A helical minibinder against a predicted PolB-like exonuclease domain

The surface covered by this binder combines exposed aromatic and aliphatic side chains with basic loops and a recess lined by acidic residues. It belongs to a predicted 3'-5' exonuclease PolB-like domain-containing protein from Bacteroidota, and the binder is a three-helix protein of 63 residues. All structures here are computed, and every statement about binding is a model's prediction rather than a measurement.

Target sequence: MLDQTRIEDILFLDIETVPQWEDFRQLDETSKAFWDKKSAYFRKEDQSPADVYERAGIYAEFGKIVCISVGSVIVRGGVRLFRSKSFAGHDEQQLLAEFGRMIDKSFSSDHPRFTNLCGHNVKEFDIPYICRRMLVNGVPIPTVLDVSGKKPWEVRFLDTLDLWKFGDYKNYTSMALLTHIFGIPTPKDDIDGSQVAKVYYGEGDLERIAIYCEKDVLATAQLLLRFKGEPLIDPLNVERAV

Starting binder sequence: NDDDEEEREEQKERLRDFFDEAFNGGGKVSFDEMYRLRDELEERGRDELLDHLQALMRWLAKQ

Predicted complex (target, then binder):
């Protein structure tokens, strides 16, 4: 049960992804053919592969990570605060390398800062996506993220979607619905995931994406606090790390 | 056979509608309707359509 894991020992995580290129026309001919074939399954009759290329970010093979946000609960002067940090940029390899080094240090075998990773549907979306992009970019996968060859009790993931299932393994529940029913302010108050590509390529606004991603990280932490029966973190006690 | 091909095309059209609603319709997609399609695709062994639907559902859960 969650009683054995202190909220302060959990690193919360979320990612934001976009298509690898701004415009379908930038793809080489082989990549255009793969996307044409892939998107044919979900294109309406009047849609070209180019028309739906903004959707490519949902697949690790056609997308890339532009932001990974992490956060944790700390205690300062007897008050719980939430601190978040973003690894955001245009150079996916560098972003993943920096994130990977932070993870290796934070989950080191000697003196780990954290015992668990947590996110919403992190087991099926974020972690696989990160690992796949690390392989593509030639970045070593941190041991804590690599589930291959591990026994179930060696995996240190907490997943707010998975925790909500209670044996109903086919059920998906959105972050938006869960935050609503638990009275947590929605992280989708400016942009949502379908708009990230437009903000990245059209506006060039990585900072707005990072803020959105950090809001999702906070919302996940607030959900887990509600699942543990503990008080929410006061919105005034949220800070961004340097 | 013709009945099987017709069913597959109907299922593809429903999948296309879910994607369009998710990205162009303000994200107003019913998980209950997607579950019904998922169950049909699983029963028929339509692995490619199922993979796309599951990718969409995994992403939508984060919204």
């Amino acid at each position: 049960m969650l009683d054995q894991t202190r909220i302060e020992d959990i690193l919360f995580l979320d990612i934001e992804t976009v298509p690898q290129w701004e415009d379908f026309r930038q793809l080489d001919e082989t990549s255009k053919a793969f996307w044409d074939k892939k998107s044919a399954y979900f294109r309406k009759e009047d849609q070209s592969p180019a028309d739906v290329y903004e959707r490519a970010g949902i697949y690790a093979e056609f997308g890339k990570i532009v932001c990974i946000s992490v956060g944790s609960v700390i205690v300062r002067g007897g008050v719980r605060l939430f601190r978040s940090k973003s690894f955001a940029g245009h150079d996916e390899q560098q972003l993943l390398a920096e994130f990977g080094r932070m993870i290796d240090k934070s989950f080191s075998s000697d003196h780990p800062r954290f015992t668990n990773l947590c996110g919403h549907n992190v087991k099926e979306f974020d972690i696989p996506y990160i690992c796949r992009r690390m392989l593509v970019n030639g970045v070593p996968i941190p041991t804590v993220l690599d589930v291959s060859g591990k026994k179930p009790w060696e995996v240190r993931f907490l997943d707010t979607l998975d925790l909500w299932k209670f044996g109903d393994y086919k059920n998906y529940t959105s972050m938006a619905l869960l935050t609503h029913i638990f009275g947590i302010p929605t992280p989708k108050d400016d942009i949502d995931g379908s708009q990230v590509a437009k903000v990245y390529y059209g506006e060039g606004d990585l900072e707005r994406i990072a803020i959105y991603c950090e809001k999702d990280v906070l919302a996940t932490a607030q959900l887990l606090l509600r699942f543990k029966g503990e008080p929410l973190i006061d919105p005034l006690n949220v800070e961004r790390a340097v | 056979n013709d009945d099987d091909e017709e069913e597959r095309e109907e299922q593809k059209e429903r999948l296309r509608d879910f994607f369009d609603e998710a990205f162009n319709g303000g994200g107003k997609v019913s998980f209950d309707e997607m579950y019904r399609l998922r169950d049909e695709l699983e029963e028929r062994g339509r692995d490619e359509l199922l993979d796309h639907l599951q990718a969409l559902m995994r992403w939508l859960a984060k919204q």

The binder's first helix lies along the target's F42, R43, K44, R55 and I58, and its second meets the target loop from K170 to Y172. The third runs from the target's Y41 toward the recess, where the binder's K62 pairs with the target's D14 and D126. Each mutant is compared with the parent sequence, meaning the best design so far, and replacements always refer to the binder.

The first mutant combines R16I and R38Q. R16 lies against the target's F42, R43 and K44 and hydrogen bonds to the R43 backbone, while R38 touches the target's K170 and bonds to its backbone. Predicted affinity is higher, and this becomes the parent sequence. I16 keeps the packing without the hydrogen bond, Q38 only grazes K170, and the binder's K12 now reaches the target's A40 and Y41. Both replacements remove positive charge near basic target residues, which may explain the gain, though their contributions cannot be separated.

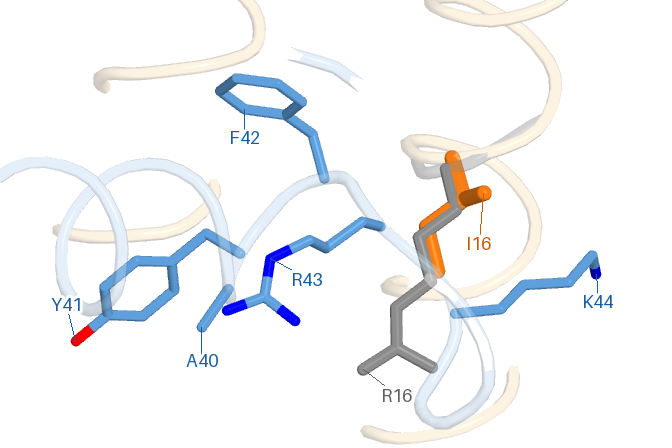
R16I beside the target's A40 to K44, with the old side chain in gray, the new one in orange and target residues in blue. These views use one predicted model apiece and draw its polar contacts as dashes; the text counts only contacts that most of the models share.

N24Y enlarges a residue that only brushes the target's E54 and R55. Predicted affinity is about the same, and the parent sequence stays. The tyrosine rests on E54 and hydrogen bonds to it, but such a bond at the rim may be worth little more than the bonds to water it displaces.

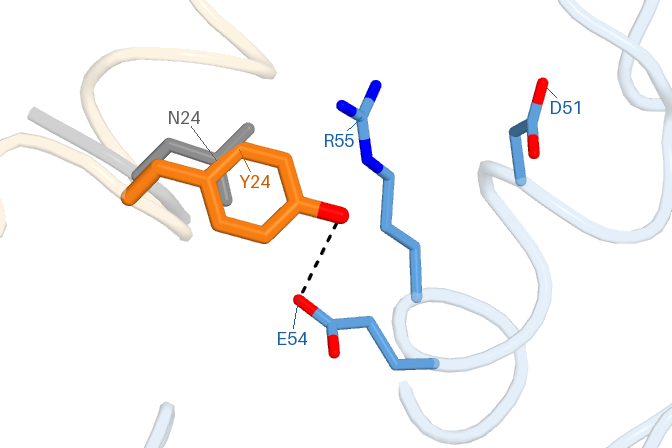
N24Y with the target's D51, E54 and R55.

The next mutant carries D20R, F23L and N24K. D20 forms a salt bridge with the target's R55, F23 lies on R55 and I58, and N24 is marginal. This time predicted affinity is lower, and the replacements are dropped. R20 puts a positive charge near the target's K44, L23 touches E54 and R55 but leaves I58, and K24 finds no lasting partner. Both charge repulsion and reduced hydrophobic cover are plausible causes.

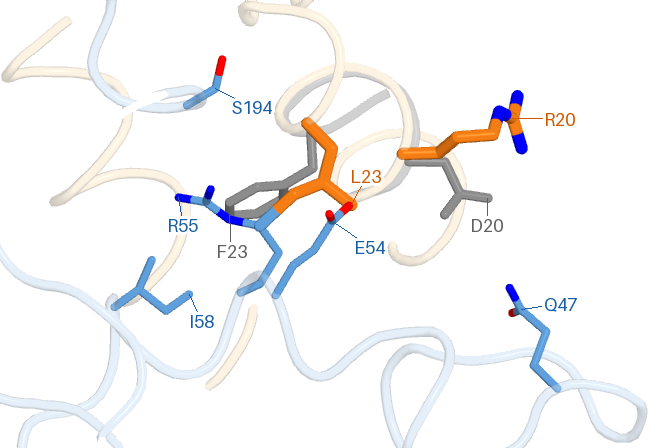
F23L and D20R with the target's Q47, E54, R55, I58 and S194.

F19L, F23T and F31A together remove three aromatic rings. F19 sits on the target's F42, R55 and I58, F23 on R55 and I58, and F31 on Y172. Predicted affinity is far lower, and the mutant is discarded. It has no reliable modelled position on the target, so new contacts cannot be read. The combined loss of nonpolar surface is a likely cause.

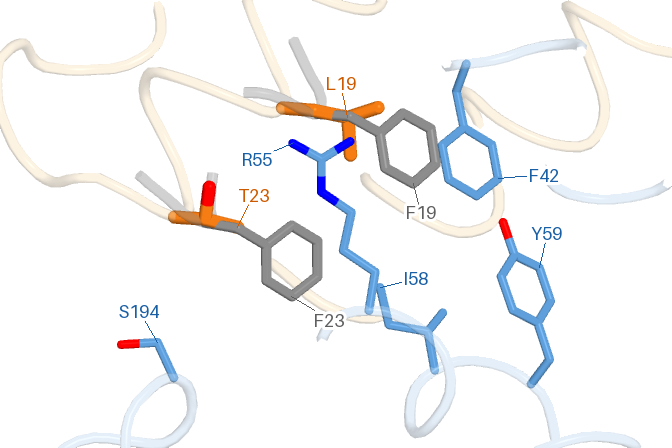
F19L and F23T with the target's F42, R55, I58, Y59 and S194.

H52N alters a third-helix residue that touches the target's K38, Y41, F42 and Y59, with hydrogen bonds to Y59 and the K38 backbone. The mutant has higher predicted affinity and becomes the parent sequence. Asparagine retains the Y59 bond and the F42 contact, and the binder's L15 now also settles on F42. The smaller polar side chain may let the helices seat better around these rings, even though it touches less of the target itself.

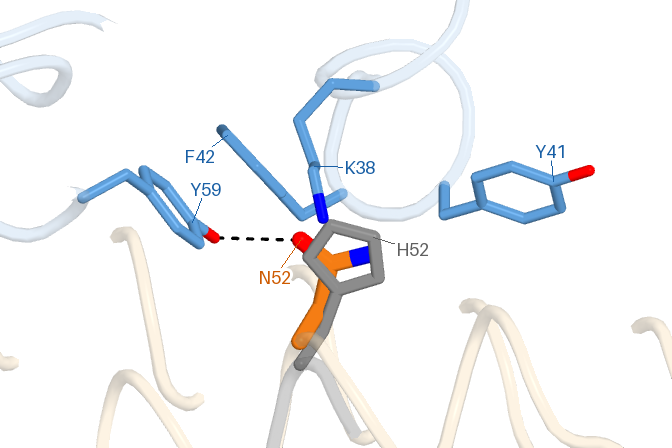
H52N among the target's K38, Y41, F42 and Y59.

E9K reverses the charge of a residue with no persistent target contact. Predicted affinity is essentially unchanged, so E9 remains. The lysine also stays clear of the target, probably too far away for its charge to matter.

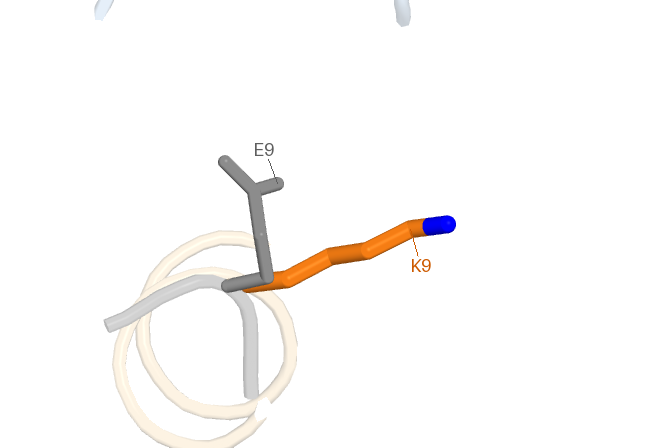
E9K, with no target residue near enough to be drawn.

N24Y is now made in the parent sequence containing N52, where N24 still just skims the target's E54 and R55. Predicted affinity again holds level, and the tyrosine is not kept. It makes the same contacts with E54, while the binder's F23 loses touch with the target's I58. The added rim contact appears to bring no net benefit in either background.

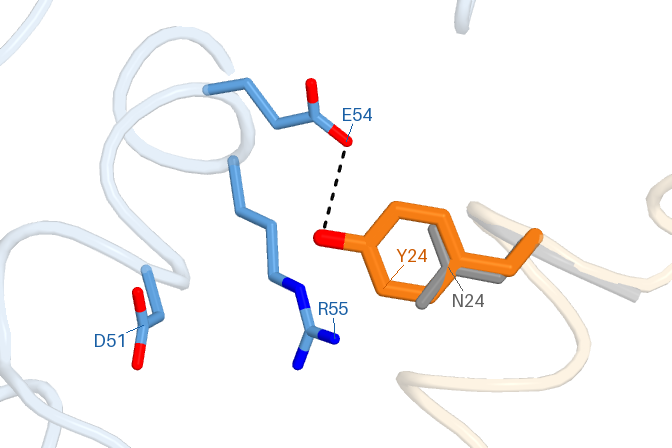
N24Y near the target's D51, E54 and R55.

N24Q is paired with Q63M, which replaces the binder's terminal residue. Q63 makes a backbone-to-backbone hydrogen bond with the target's A176 and also bonds to the backbone of G193. The pair leaves predicted affinity about the same and is set aside. Q24 has no stable contact, while M63 keeps the A176 bond and lies against G193. A main-chain bond can survive a change of side chain, which may account for this tolerance.

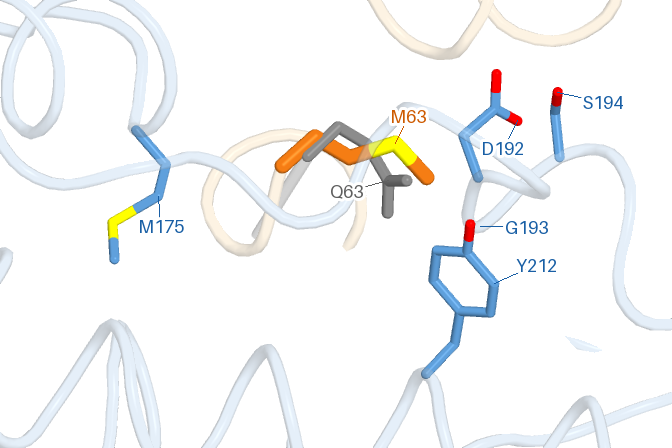
Q63M with the target's M175, D192, G193, S194 and Y212.

Another mutant combines L15Q, A22L and L56K. L15 rests on the target's F42, whereas A22 and L56 make only glancing contact with its S194 and I58, respectively. Predicted affinity falls far below that of the parent sequence, which is retained. No dependable bound arrangement emerges. Exchanging two leucines for polar residues while enlarging an alanine could disturb the binder's own helix packing as well as the interface.

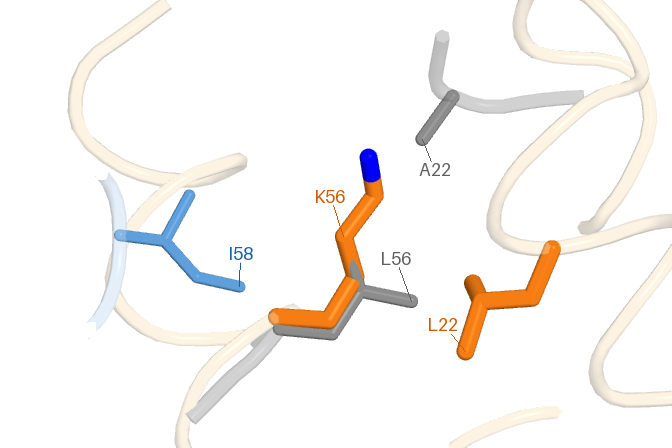
L56K and A22L with the target's I58.

Y35E replaces a tyrosine that lies along the target's K170, N171 and Y172 and hydrogen bonds to their backbone. There is little change in predicted affinity, and Y35 stays. Glutamate keeps only the bond to Y172, and the binder's F31 gains contact with the target's S174. Despite its extensive contacts, the tyrosine ring seems dispensable.

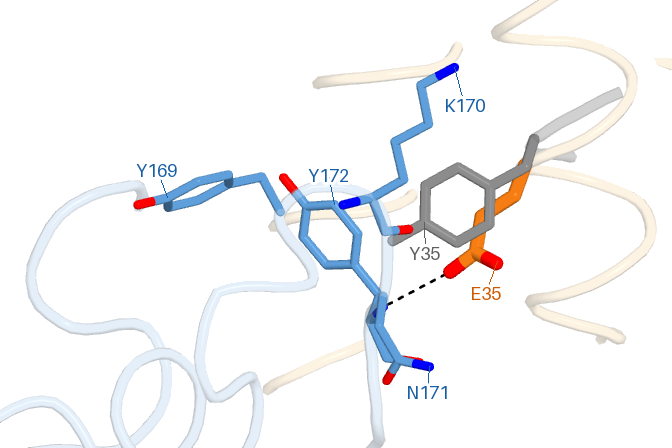
Y35E beside the target loop from Y169 to Y172.

I16N and A22G change the isoleucine on the target's F42, R43 and K44 and the alanine just touching its S194. Predicted affinity is lower, and neither is carried forward. N16 reaches the same neighbors, G22 has no steady contact, and the binder's F19 slips off the target's I58, although polar contacts appear elsewhere. Asparagine offers less nonpolar surface than isoleucine and glycine tends to destabilize helices, so either could be responsible.

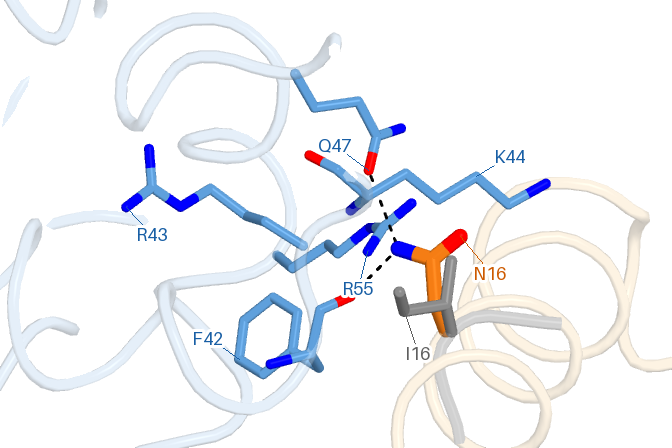
I16N with the target's F42, R43, K44, Q47 and R55.

F31P replaces the phenylalanine that leans on the target's Y172. Predicted affinity is similar, and the parent sequence stands. Proline still touches Y172, and the binder's M34 and L60 join it there, perhaps compensating. This suggests that the earlier loss of three aromatic rings owed more to positions 19 and 23, although alanine was never tried alone at 31.

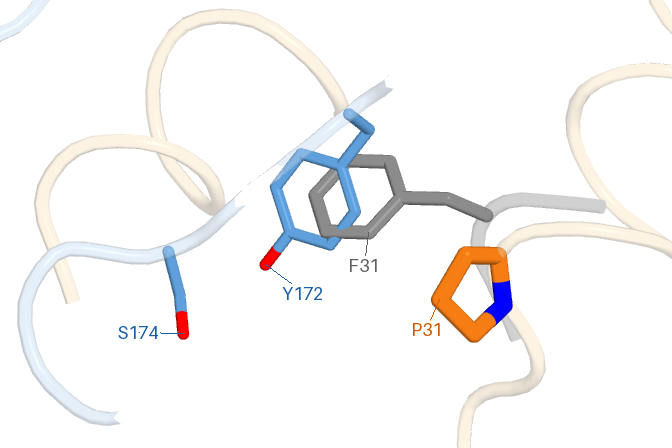
F31P with the target's Y172 and S174.

L56F, R58L and Q63A alter the binder's C-terminal end. L56 grazes the target's I58, R58 lies against its E124 with a backbone bond to N121, and Q63 bonds to A176 and G193. The result is a far lower predicted affinity, and the mutant is rejected. F56 still scarcely meets the target, L58 keeps the old contacts and adds Y172, and A63 loses G193. The binder's A61 and K62 also lose contacts with the target's N121 and H120. Removing a positive charge beside E124 or crowding the helix bundle may unsettle this end.

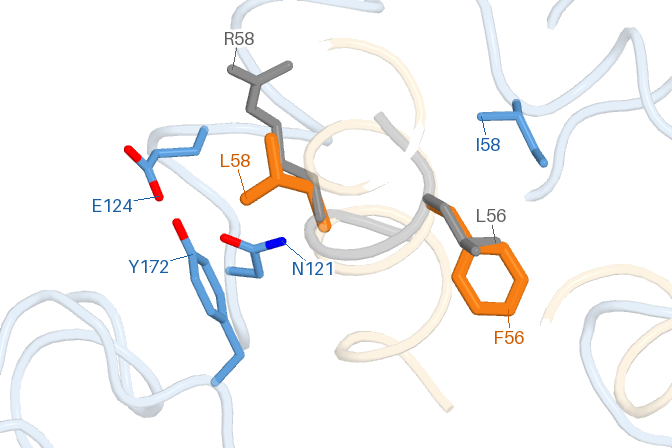
R58L and L56F with the target's I58, N121, E124 and Y172.

L15I is combined with A61T. L15 touches the target's F42, while A61 sits against its N121 and Y172 and makes backbone bonds to H120 and M175. Predicted affinity stays about level, and neither is adopted. I15 preserves the F42 contact, and T61 adds a bond to N121 and packing on the target's L161. The binder's R58 loses its own bond to N121, so gains and losses may cancel.

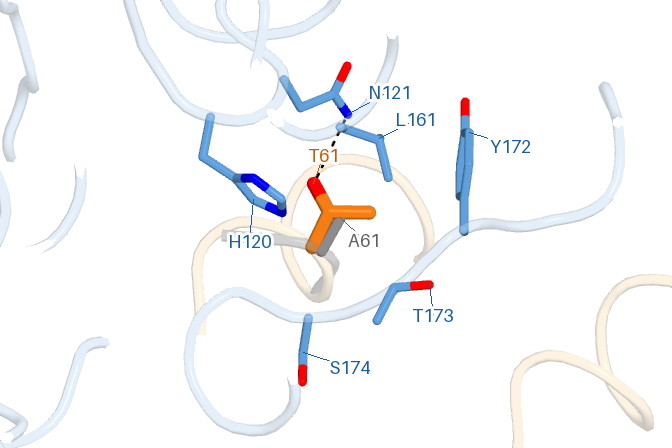
A61T with the target's H120, N121, L161, Y172, T173 and S174.

Q54E adds a negative charge at a binder position with no regular target partner. Predicted affinity hardly moves, and the glutamine remains. The new glutamate likewise makes no lasting contact, consistent with a position outside the interface.

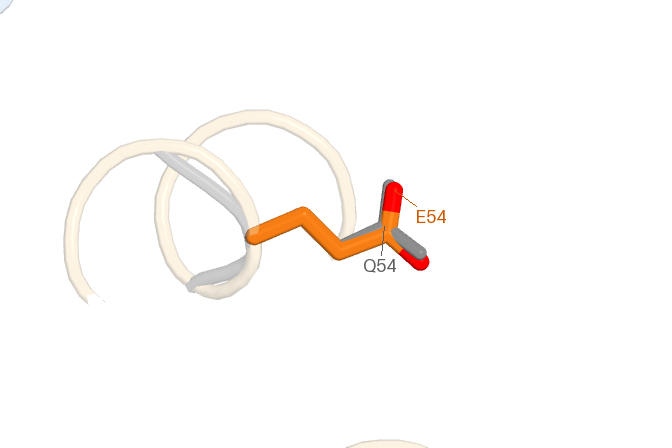
Q54E, with no target residue close enough to be shown.

K12F replaces a lysine that lies along the target's Y41 and hydrogen bonds to the backbone of A40. Predicted affinity is far lower, so K12 is kept. The phenylalanine makes no steady contact, and the binder shifts, taking its L15 and I16 off the target's F42. Lysine may hold this helix in register by offering both a nonpolar stem and a hydrogen-bonding tip, which phenylalanine lacks.

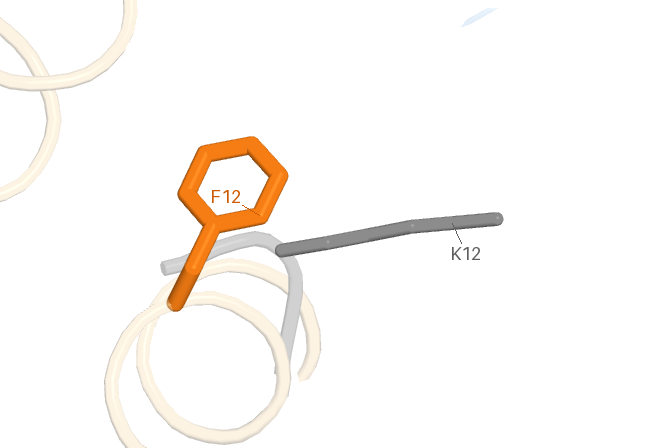
K12F, with the old binder laid onto the new pose and no target residue near enough to be drawn.

R8F, D20E and A55V are made together. R8 skims the target's Y41, D20 forms salt bridges with its K44 and R55, and A55 touches its Y59. Predicted affinity is higher, making this the parent sequence. F8 packs against Y41, and V55 covers both I58 and Y59. The longer E20 keeps the R55 salt bridge, lies along K44 and hydrogen bonds to the target's Q47. Each change is chemically plausible as a benefit, but none is tested alone.

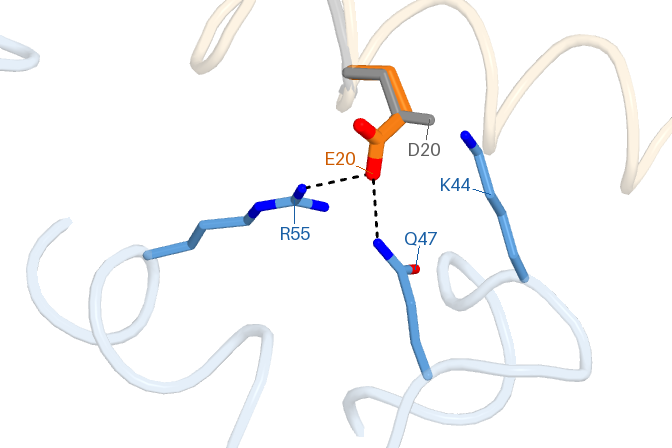
D20E with the target's K44, Q47 and R55.

F19I and E20K change the ring on the target's F42 and R55 and the glutamate among its K44, Q47 and R55. The mutant's predicted affinity is far lower, and it is not retained. I19 touches the same residues as the phenylalanine, whereas K20 loses the glutamate's interactions and only brushes R55. As with D20R, a positive charge in this basic patch is a likely liability, though the smaller residue at 19 may contribute.

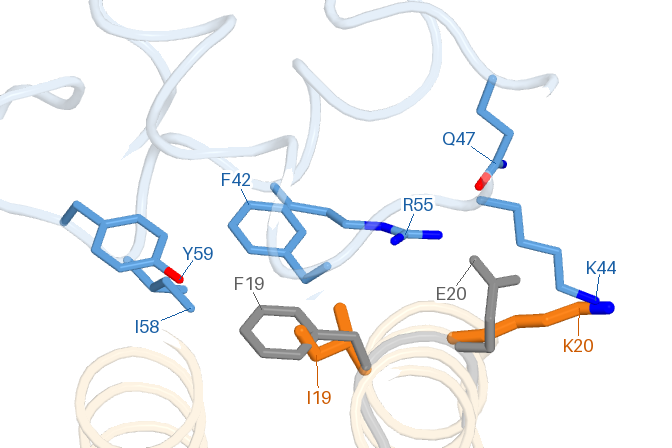
F19I and E20K with the target's F42, K44, Q47, R55, I58 and Y59.

The best design overall carries R8F, R16I, D20E, R38Q, H52N and A55V. Its predicted affinity is far higher than that of the starting binder, and its interface is modelled with confidence.

Final binder sequence: NDDDEEEFEEQKERLIDFFEEAFNGGGKVSFDEMYRLQDELEERGRDELLDNLQVLMRWLAKQ

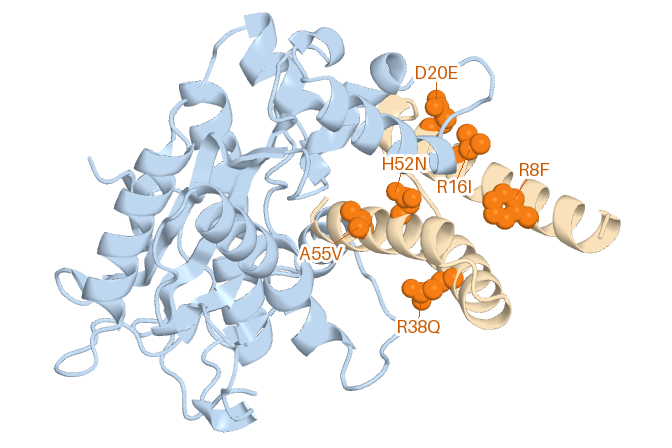
The final complex, with the target in pale blue, the binder in pale orange and side chains that differ from the start as orange spheres.

The predictions favor a binder that covers the target's Y41, F42, I58 and Y59 with nonpolar side chains: phenylalanine at binder positions 8, 19 and 23, leucine or isoleucine at 15, isoleucine at 16 and valine at 55. They favor an acid at 20, facing the target's K44 and R55. The best evidence from single replacements supports lysine over phenylalanine at 12 and asparagine over histidine at 52, while most other preferences rest on combined changes.

At the other end of the modelled interface, the binder's W59 packs on the target's I58 and F125, K62 pairs with its D14 and D126, and residues 61 and 63 supply backbone bonds. W59 and K62 are never varied, so their importance is inferred from structure alone. Binder positions 9, 24, 31, 35 and 54 tolerate some change without predicted gain. The predictions argue against positive charge at 20, smaller side chains at 19 and 23, and polar ones at 15 and 16, and they suggest caution in disturbing A22, L56 or R58.